# A nanobody against an arachnid SH3 domain-binding glutamic acid-rich protein

The target is SH3 domain-binding glutamic acid-rich protein from Arachnida, possibly a single domain of it: MTIKVYISGISGNHEIRKQQQRVLFILSSLKIDFEVIDITEMGKENEREFMRTQCKLHNKPNPLPPQVFNEDDYCGDYEDFESANEDDQLRPFLKLGSGKISHGGNGMCEDSKETNQILSNVETGESEALKA

The starting nanobody, numbered sequentially along its chain: QVQLQESGGGLVQAGGSLRLSCAASGSIKDNDLVGWYRQAPGKQREFVAISIGDGTSYAGSVKGRFTISRDNAKNTVYLQMNSLEPEDTAVYYCNVQDDDGGYWGQGTQVTVSA

Here is the predicted structure of the unmutated complex.
């Protein structure tokens, strides 16, 4: 399983750059393998549309980078990632069902059953443009 | 503002190796996002590799052949390129994203002959 982070590699928006940097740094610190998808590159139109569609299906109508996926399964945006990290719930948030828990070894908030989170986030919405 | 200078490019035979270096004029911190991109003649720039902290990510076409590394004490980013193929021919660019902005070098040419 590979965590995919959709980013804007040439964003002029300082906040987006900081958020992307923080997400990737946290993943690296926890030894979680990741792949980066830069949606601002020419020829990445399919990947950009996939990200937008999945985010919209999960009540994120104006998706801005960074957006976090486990393979093709949507995990959340920066606020969701940061909240999960603060709550010691990052591995369940990333849908990583086994392995070391990133913060503590005593609590097992295991909800790695892959289908349940789709049902809670299926709604419509609008999004701000991915324009930087 | 950080200035970046790539070096180590050149002409190499297929199957050969090169090591690219990228010297930064300022500090590279552990949480700075550093990377390599490349652009072949007539093609769009494409992602090659990134590094942040202990984490790395590679384009599928270079996995297993290229290794990004960094030496923050020397403010230098490296790209070790092994098993080079003619399709790797491109200008290679270093990129650094720190708390203040994103910066690019001017590029170094890599040419892989069959």

Every structure and effect described here comes from computer prediction, not from measurement.

## CDR2 and the target helix

The first variant mutates the binder's Gly53 to Leu and is expected to be a stronger binder. The starting design has no reliable placement on the target, whereas Leu53 settles against the target's helical Phe25, Ser28 and Ser29. A nonpolar side chain probably supplies an anchor that glycine cannot. This variant becomes the parent, the best design so far, on which the next mutation is made.

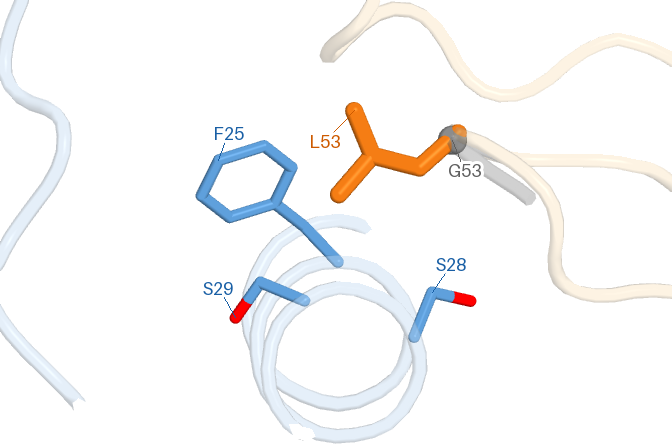
Gly53 to Leu beside target Phe25, Ser28 and Ser29, with the old binder overlaid on the new pose (old side chain gray, new orange, target residues blue). In every panel, a dashed line is a polar contact in that particular model; the text goes by what most predictions agree on, which may be fewer bonds.

Mutating Asp54 to Glu leaves predicted binding about the same. Either acid forms a salt bridge with target Lys31, so the extra length seems to add nothing. Asp54 stays.

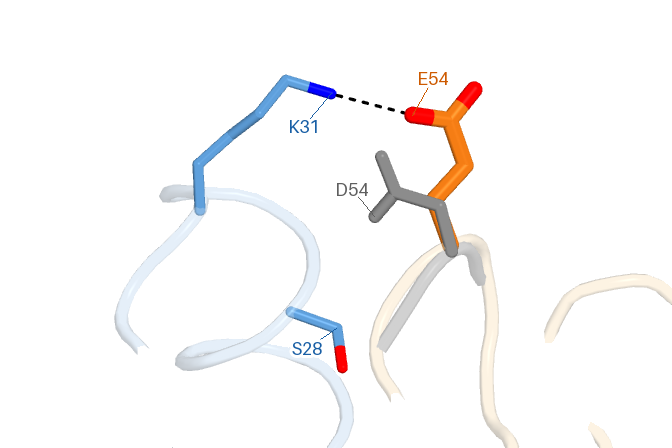
Asp54 to Glu, with target Ser28 and Lys31.

With Ile52 to Leu, a much weaker binder is expected. Ile52 rests on target Gln21, Leu24 and Phe25, and its backbone hydrogen-bonds to Ser28. The variant has no dependable pose and is dropped. Leucine is the same size but branches farther from the backbone, which suggests that shape matters here.

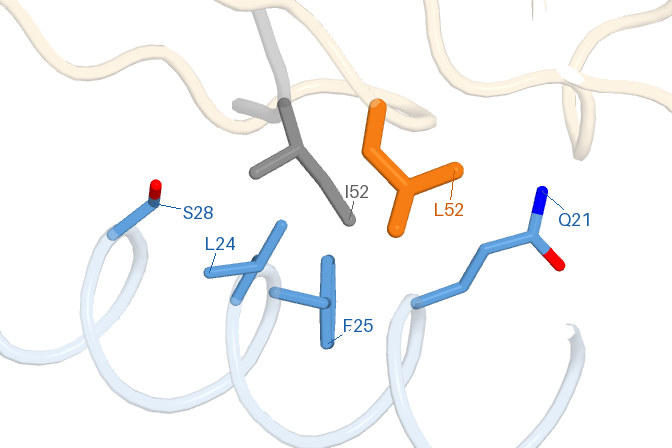
Ile52 to Leu, with target Gln21, Leu24, Phe25 and Ser28.

## CDR1 and CDR2 across the helix and strand

Leu33 to Ile together with Thr56 to Val is expected to give a weaker binder. In CDR1, Leu33 reaches target Gln21 and Leu24, but isoleucine reaches only Gln21. Position 56 merely grazes target Phe34 either way. The lost Leu24 contact is a plausible cause, though the pair is not separated. Neither mutation is kept.

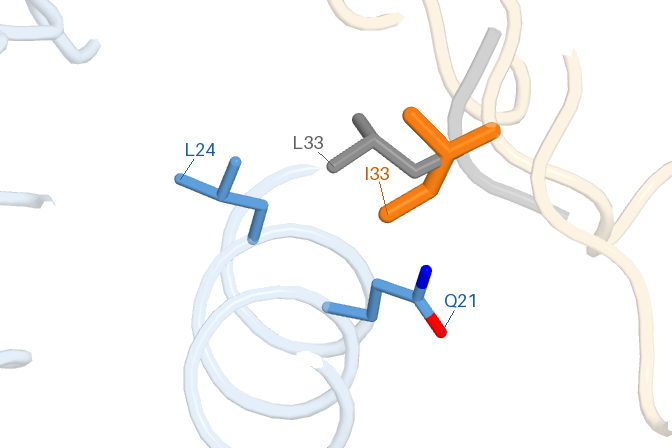
Leu33 to Ile, with target Gln21 and Leu24.

Ile50 to Leu should bind about as well as the parent, by prediction. Ile50 lies against Val36 on the target's strand, and leucine adds Phe34 without evident benefit. Ile50 remains.

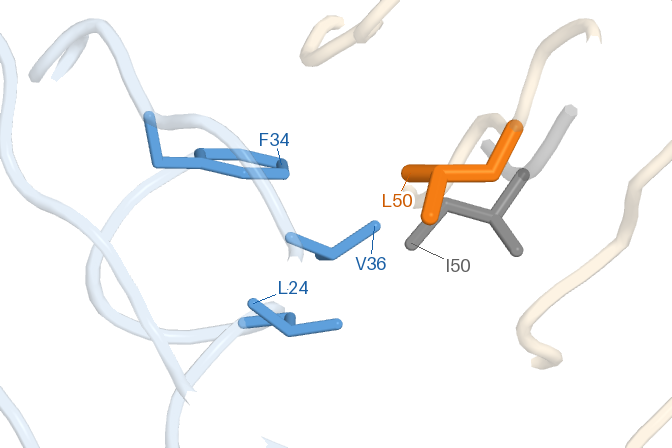
Ile50 to Leu, with target Leu24, Phe34 and Val36.

Changing Leu53 to Phe is expected to make a far weaker binder. Leucine's fit against target Phe25, Ser28 and Ser29 gives way to an uncertain pose. A rigid ring may be too bulky for this spot, and the parent keeps leucine.

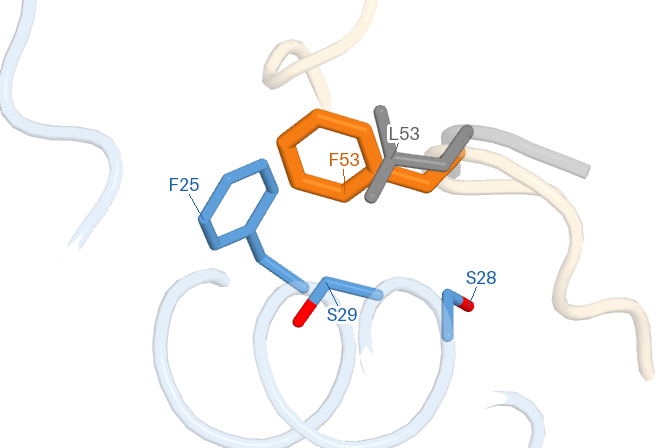
Leu53 to Phe overlaid on the parent's pose, with target Phe25, Ser28 and Ser29.

For Gly55 to Asn, the expectation is a much weaker binder. Gly55 only brushes target Ser28 and Phe34, and the variant cannot be placed with confidence. Asparagine may crowd the space between them, so it is set aside.

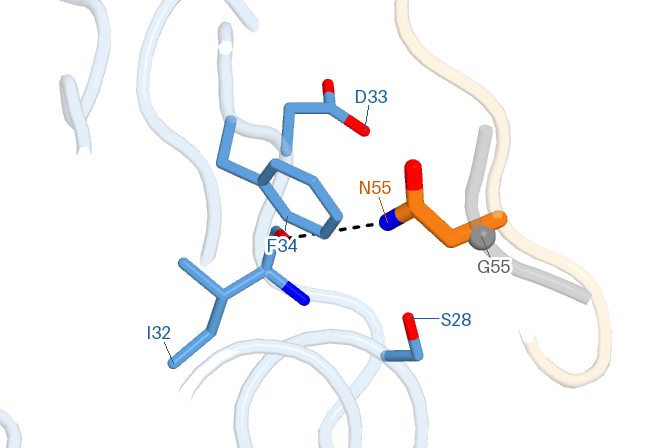
Gly55 to Asn, with target Ser28, Ile32, Asp33 and Phe34.

## CDR3 and the neighboring loops

A variant combining Asp99 to Asn and Gly102 to Asn is expected to be a weaker binder. In the parent's CDR3, Asp99 lightly touches target His14, Lys18 and Gln21, while Gly102 skims Arg17. The variant has no reliable pose, and these faint contacts do not show which mutation is responsible. The parent is unchanged.

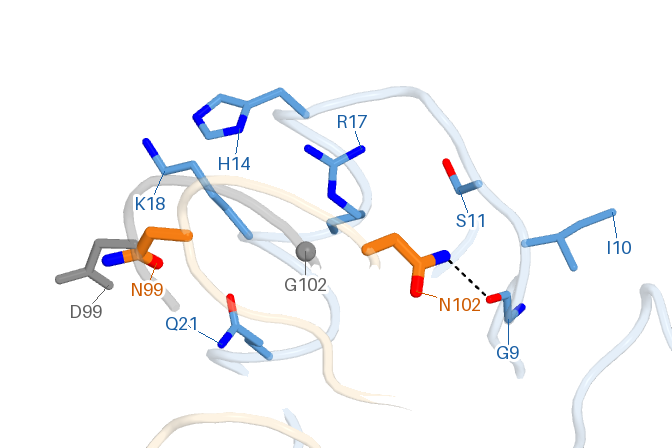
Asp99 to Asn and Gly102 to Asn, with target Gly9, Ile10, Ser11, His14, Arg17, Lys18 and Gln21.

Pairing Asn31 to Ser with Gly55 to Ser yields what is expected to be a stronger binder. Position 31 keeps its backbone hydrogen bond to target Gln21 and its packing on Phe25. Ser55 now hydrogen-bonds to target Ser28 and lies against Phe34, so a small hydroxyl may fit where asparagine does not.

Elsewhere, binder Lys63 gains a salt bridge to target Glu35, and binder Gln97 bonds to Arg17 and leans on Gln21, while binder Ser57 leaves Phe34. Neither serine can be credited alone, and both enter the parent.

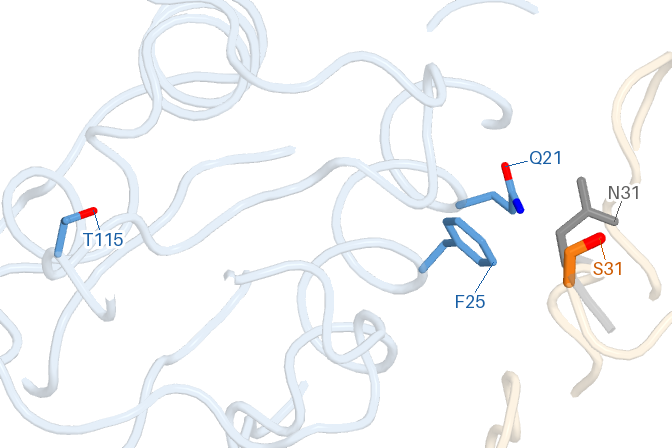
Asn31 to Ser, with target Gln21, Phe25 and Thr115.

Asp99 to Asn on its own is expected to produce a stronger binder. Aspartate grazes target Lys18, and asparagine grazes both Lys18 and Gln21, too small a difference to explain the gain. The result casts suspicion on Asn102 in the earlier pair, although the parent has changed since. Asn99 is carried forward.

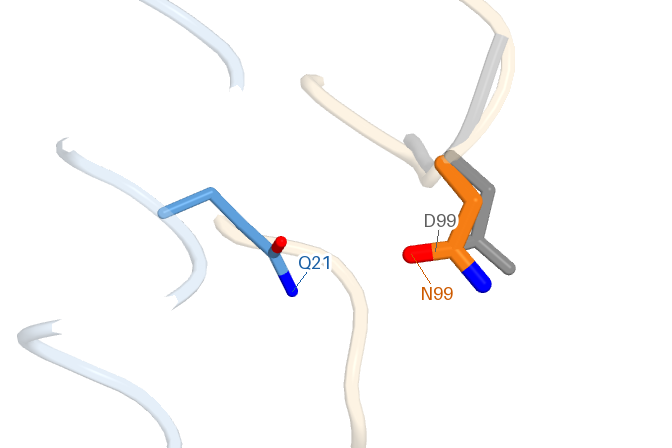
Asp99 to Asn, with target Gln21.

## CDR1 and CDR2 around target Phe25 and Ser28

Ser31 to Arg with Asp54 to Ser makes for an expected weaker binder. Arg31 preserves the contacts with target Gln21 and Phe25. Ser54, however, gives up aspartate's salt bridge to target Lys31 and its hydrogen bond to Ser28. Binder Ser55 gains a backbone bond to Ser28, and binder Gln97 comes off Gln21. Losing the acid is the likelier cause, though it is not isolated. Both mutations are discarded.

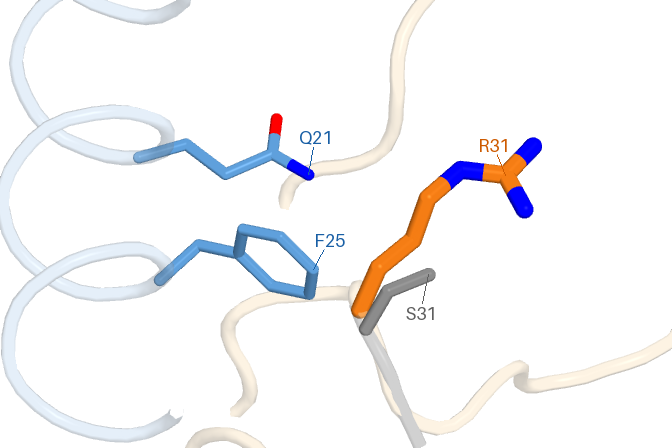
Ser31 to Arg, with target Gln21 and Phe25.

The variant with Leu53 to Gly and Ser55 to Gly is expected to be a far weaker binder. The glycines make only glancing contact with target Phe25, Ser28 and Phe34, replacing leucine's packing and serine's hydrogen bond. Binder Asp54 also loses its bond to Ser28, and Gln21 is covered by binder Ile52 in place of Gln97. CDR2 apparently needs these side chains to seat itself, and the parent retains them.

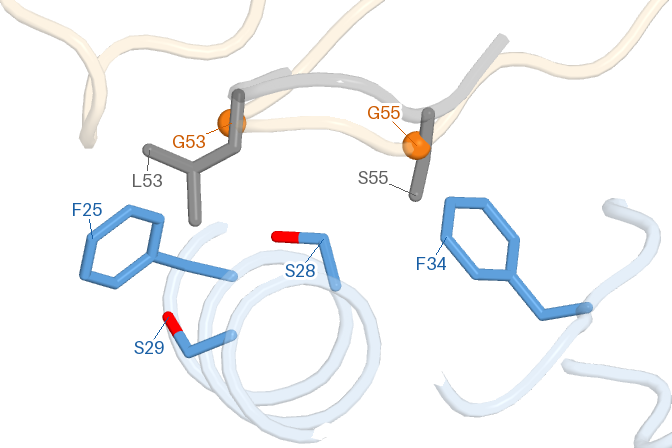
Leu53 to Gly and Ser55 to Gly, with target Phe25, Ser28, Ser29 and Phe34.

Asp32 to Ala is expected to be a stronger binder than its parent. Neither residue touches the target consistently, so the contacts offer no explanation. An effect on the shape or charge of CDR1 is conceivable. Ala32 joins the parent.

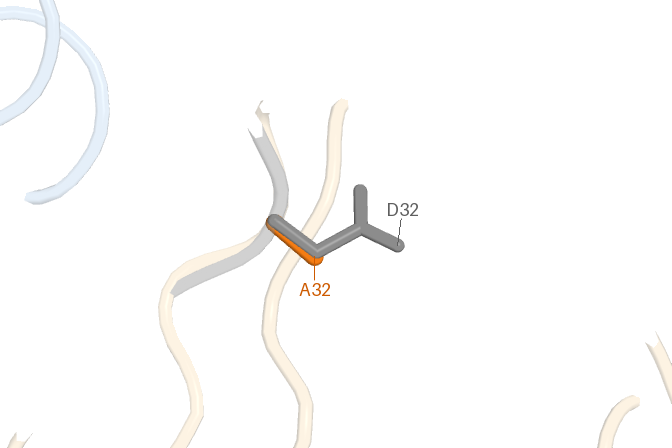
Asp32 to Ala, with the old binder overlaid on the new pose and no target residue near enough to draw.

## The edges of CDR2

A much weaker binder is expected from Ile50 to Phe. Isoleucine sits on target Val36, but with phenylalanine no convincing pose emerges. Since leucine is tolerated, the site seems to accept aliphatic side chains yet lack room for a ring. Ile50 stays.

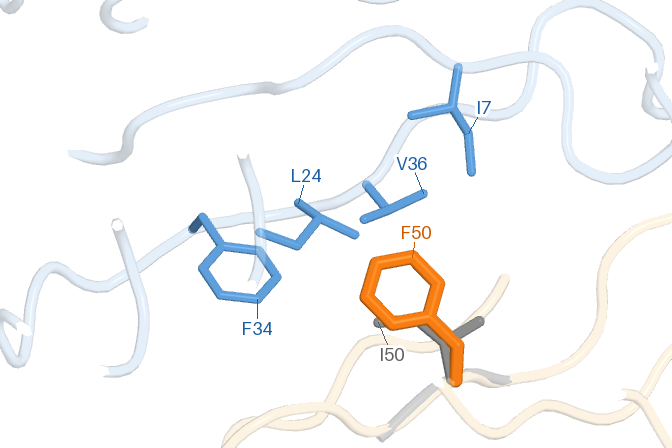
Ile50 to Phe overlaid on the parent's pose, with target Ile7, Leu24, Phe34 and Val36.

In this parent, Asp54 to Glu brings no appreciable change in expected binding. The salt bridge to target Lys31 persists, and aspartate is retained.

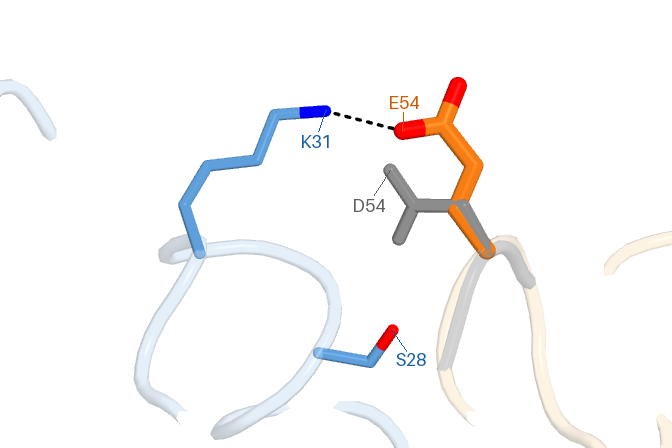
Asp54 to Glu, with target Ser28 and Lys31.

## CDR1, CDR3 and the salt bridges

Leu33 to Val plus Gly101 to Thr is expected to be a far weaker binder. Like isoleucine, valine keeps target Gln21 but misses Leu24, and Thr101 loses glycine's light touch on target His14. Binder Asn99 gains a backbone bond to Gln21, while binder Gln97 and Trp104 lose their packing on Gln21 and Ile10, respectively. Position 33 may need leucine's reach, but both of its substitutions come with a second mutation. This pair is not kept.

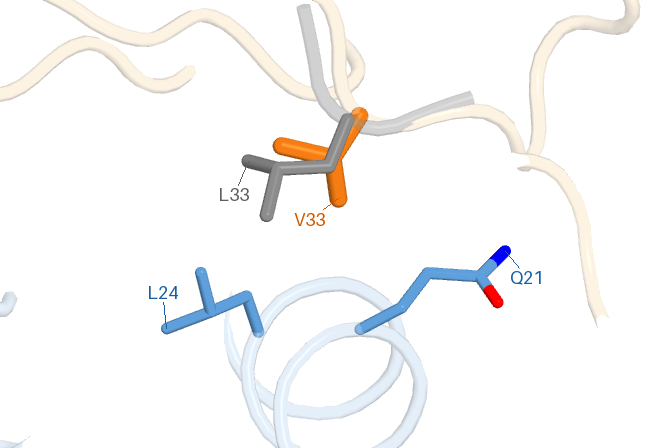
Leu33 to Val, with target Gln21 and Leu24.

With Asp30 to Ser and Gly101 to Asp, the variant is expected to be a stronger binder. Neither new residue holds a steady contact, and the brush with target His14 disappears. The gains lie elsewhere in CDR3: Asn95 hydrogen-bonds to target Arg17, the Asn99 backbone bonds to target Gln21, and Asp100 forms a salt bridge with target Lys18. Binder Gln97 comes away from Gln21. The loop may sit better against the helix's basic residues, though neither mutation is isolated. Both pass into the parent.

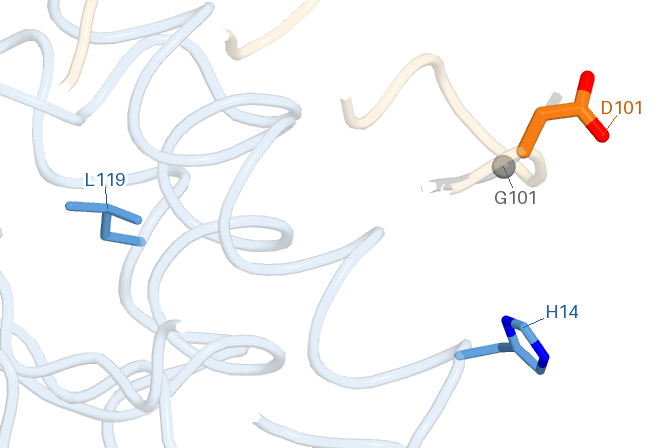
Gly101 to Asp, with target His14 and Leu119.

Asp54 to Glu in the new parent is expected to be neither a stronger nor a weaker binder. Both acids pair with target Lys31, suggesting that charge matters more than length. Asp54 remains.

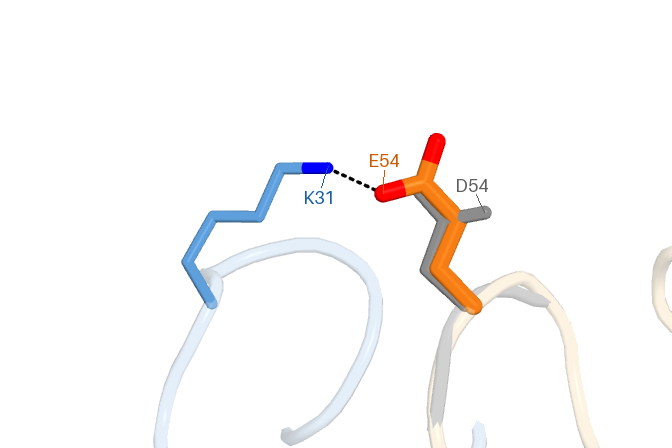
Asp54 to Glu, with the old binder overlaid on the new pose and target Lys31.

## The whole interface

The best design carries Ser30, Ser31, Ala32, Leu53, Ser55, Asn99 and Asp101. It has a confidently predicted interface and is expected to be a far stronger binder than the starting nanobody.

Its sequence: QVQLQESGGGLVQAGGSLRLSCAASGSIKSSALVGWYRQAPGKQREFVAISILDSTSYAGSVKGRFTISRDNAKNTVYLQMNSLEPEDTAVYYCNVQDNDDGYWGQGTQVTVSA

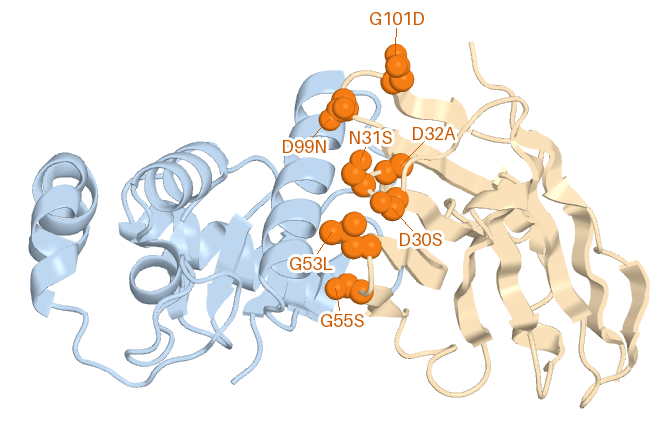
The final complex, with the target pale blue, the binder pale orange and side chains that differ from the start as orange spheres.

The predictions favor closely fitting aliphatic side chains on the target helix from Gln21 to Ser29: binder Ile52, Leu53 and probably Leu33. Binder position 50 takes isoleucine or leucine against target Val36. The unmutated framework extends this surface, with binder Tyr37, Arg45 and Trp104 on target Ile10.

Around that core, the predictions favor polar partners: a small serine at binder position 55 for target Ser28, either acid at 54 for target Lys31, and neutral asparagine at 99. In CDR3, Asn95 and Gln97 bond to target Arg17, and Asp100 pairs with target Lys18.

They disfavor phenylalanine at binder positions 50 and 53, glycine at 53, leucine at 52 and asparagine at 55. On evidence from paired mutations only, shortening the reach of position 33, removing the acid at 54 and placing asparagine at 102 are also best avoided.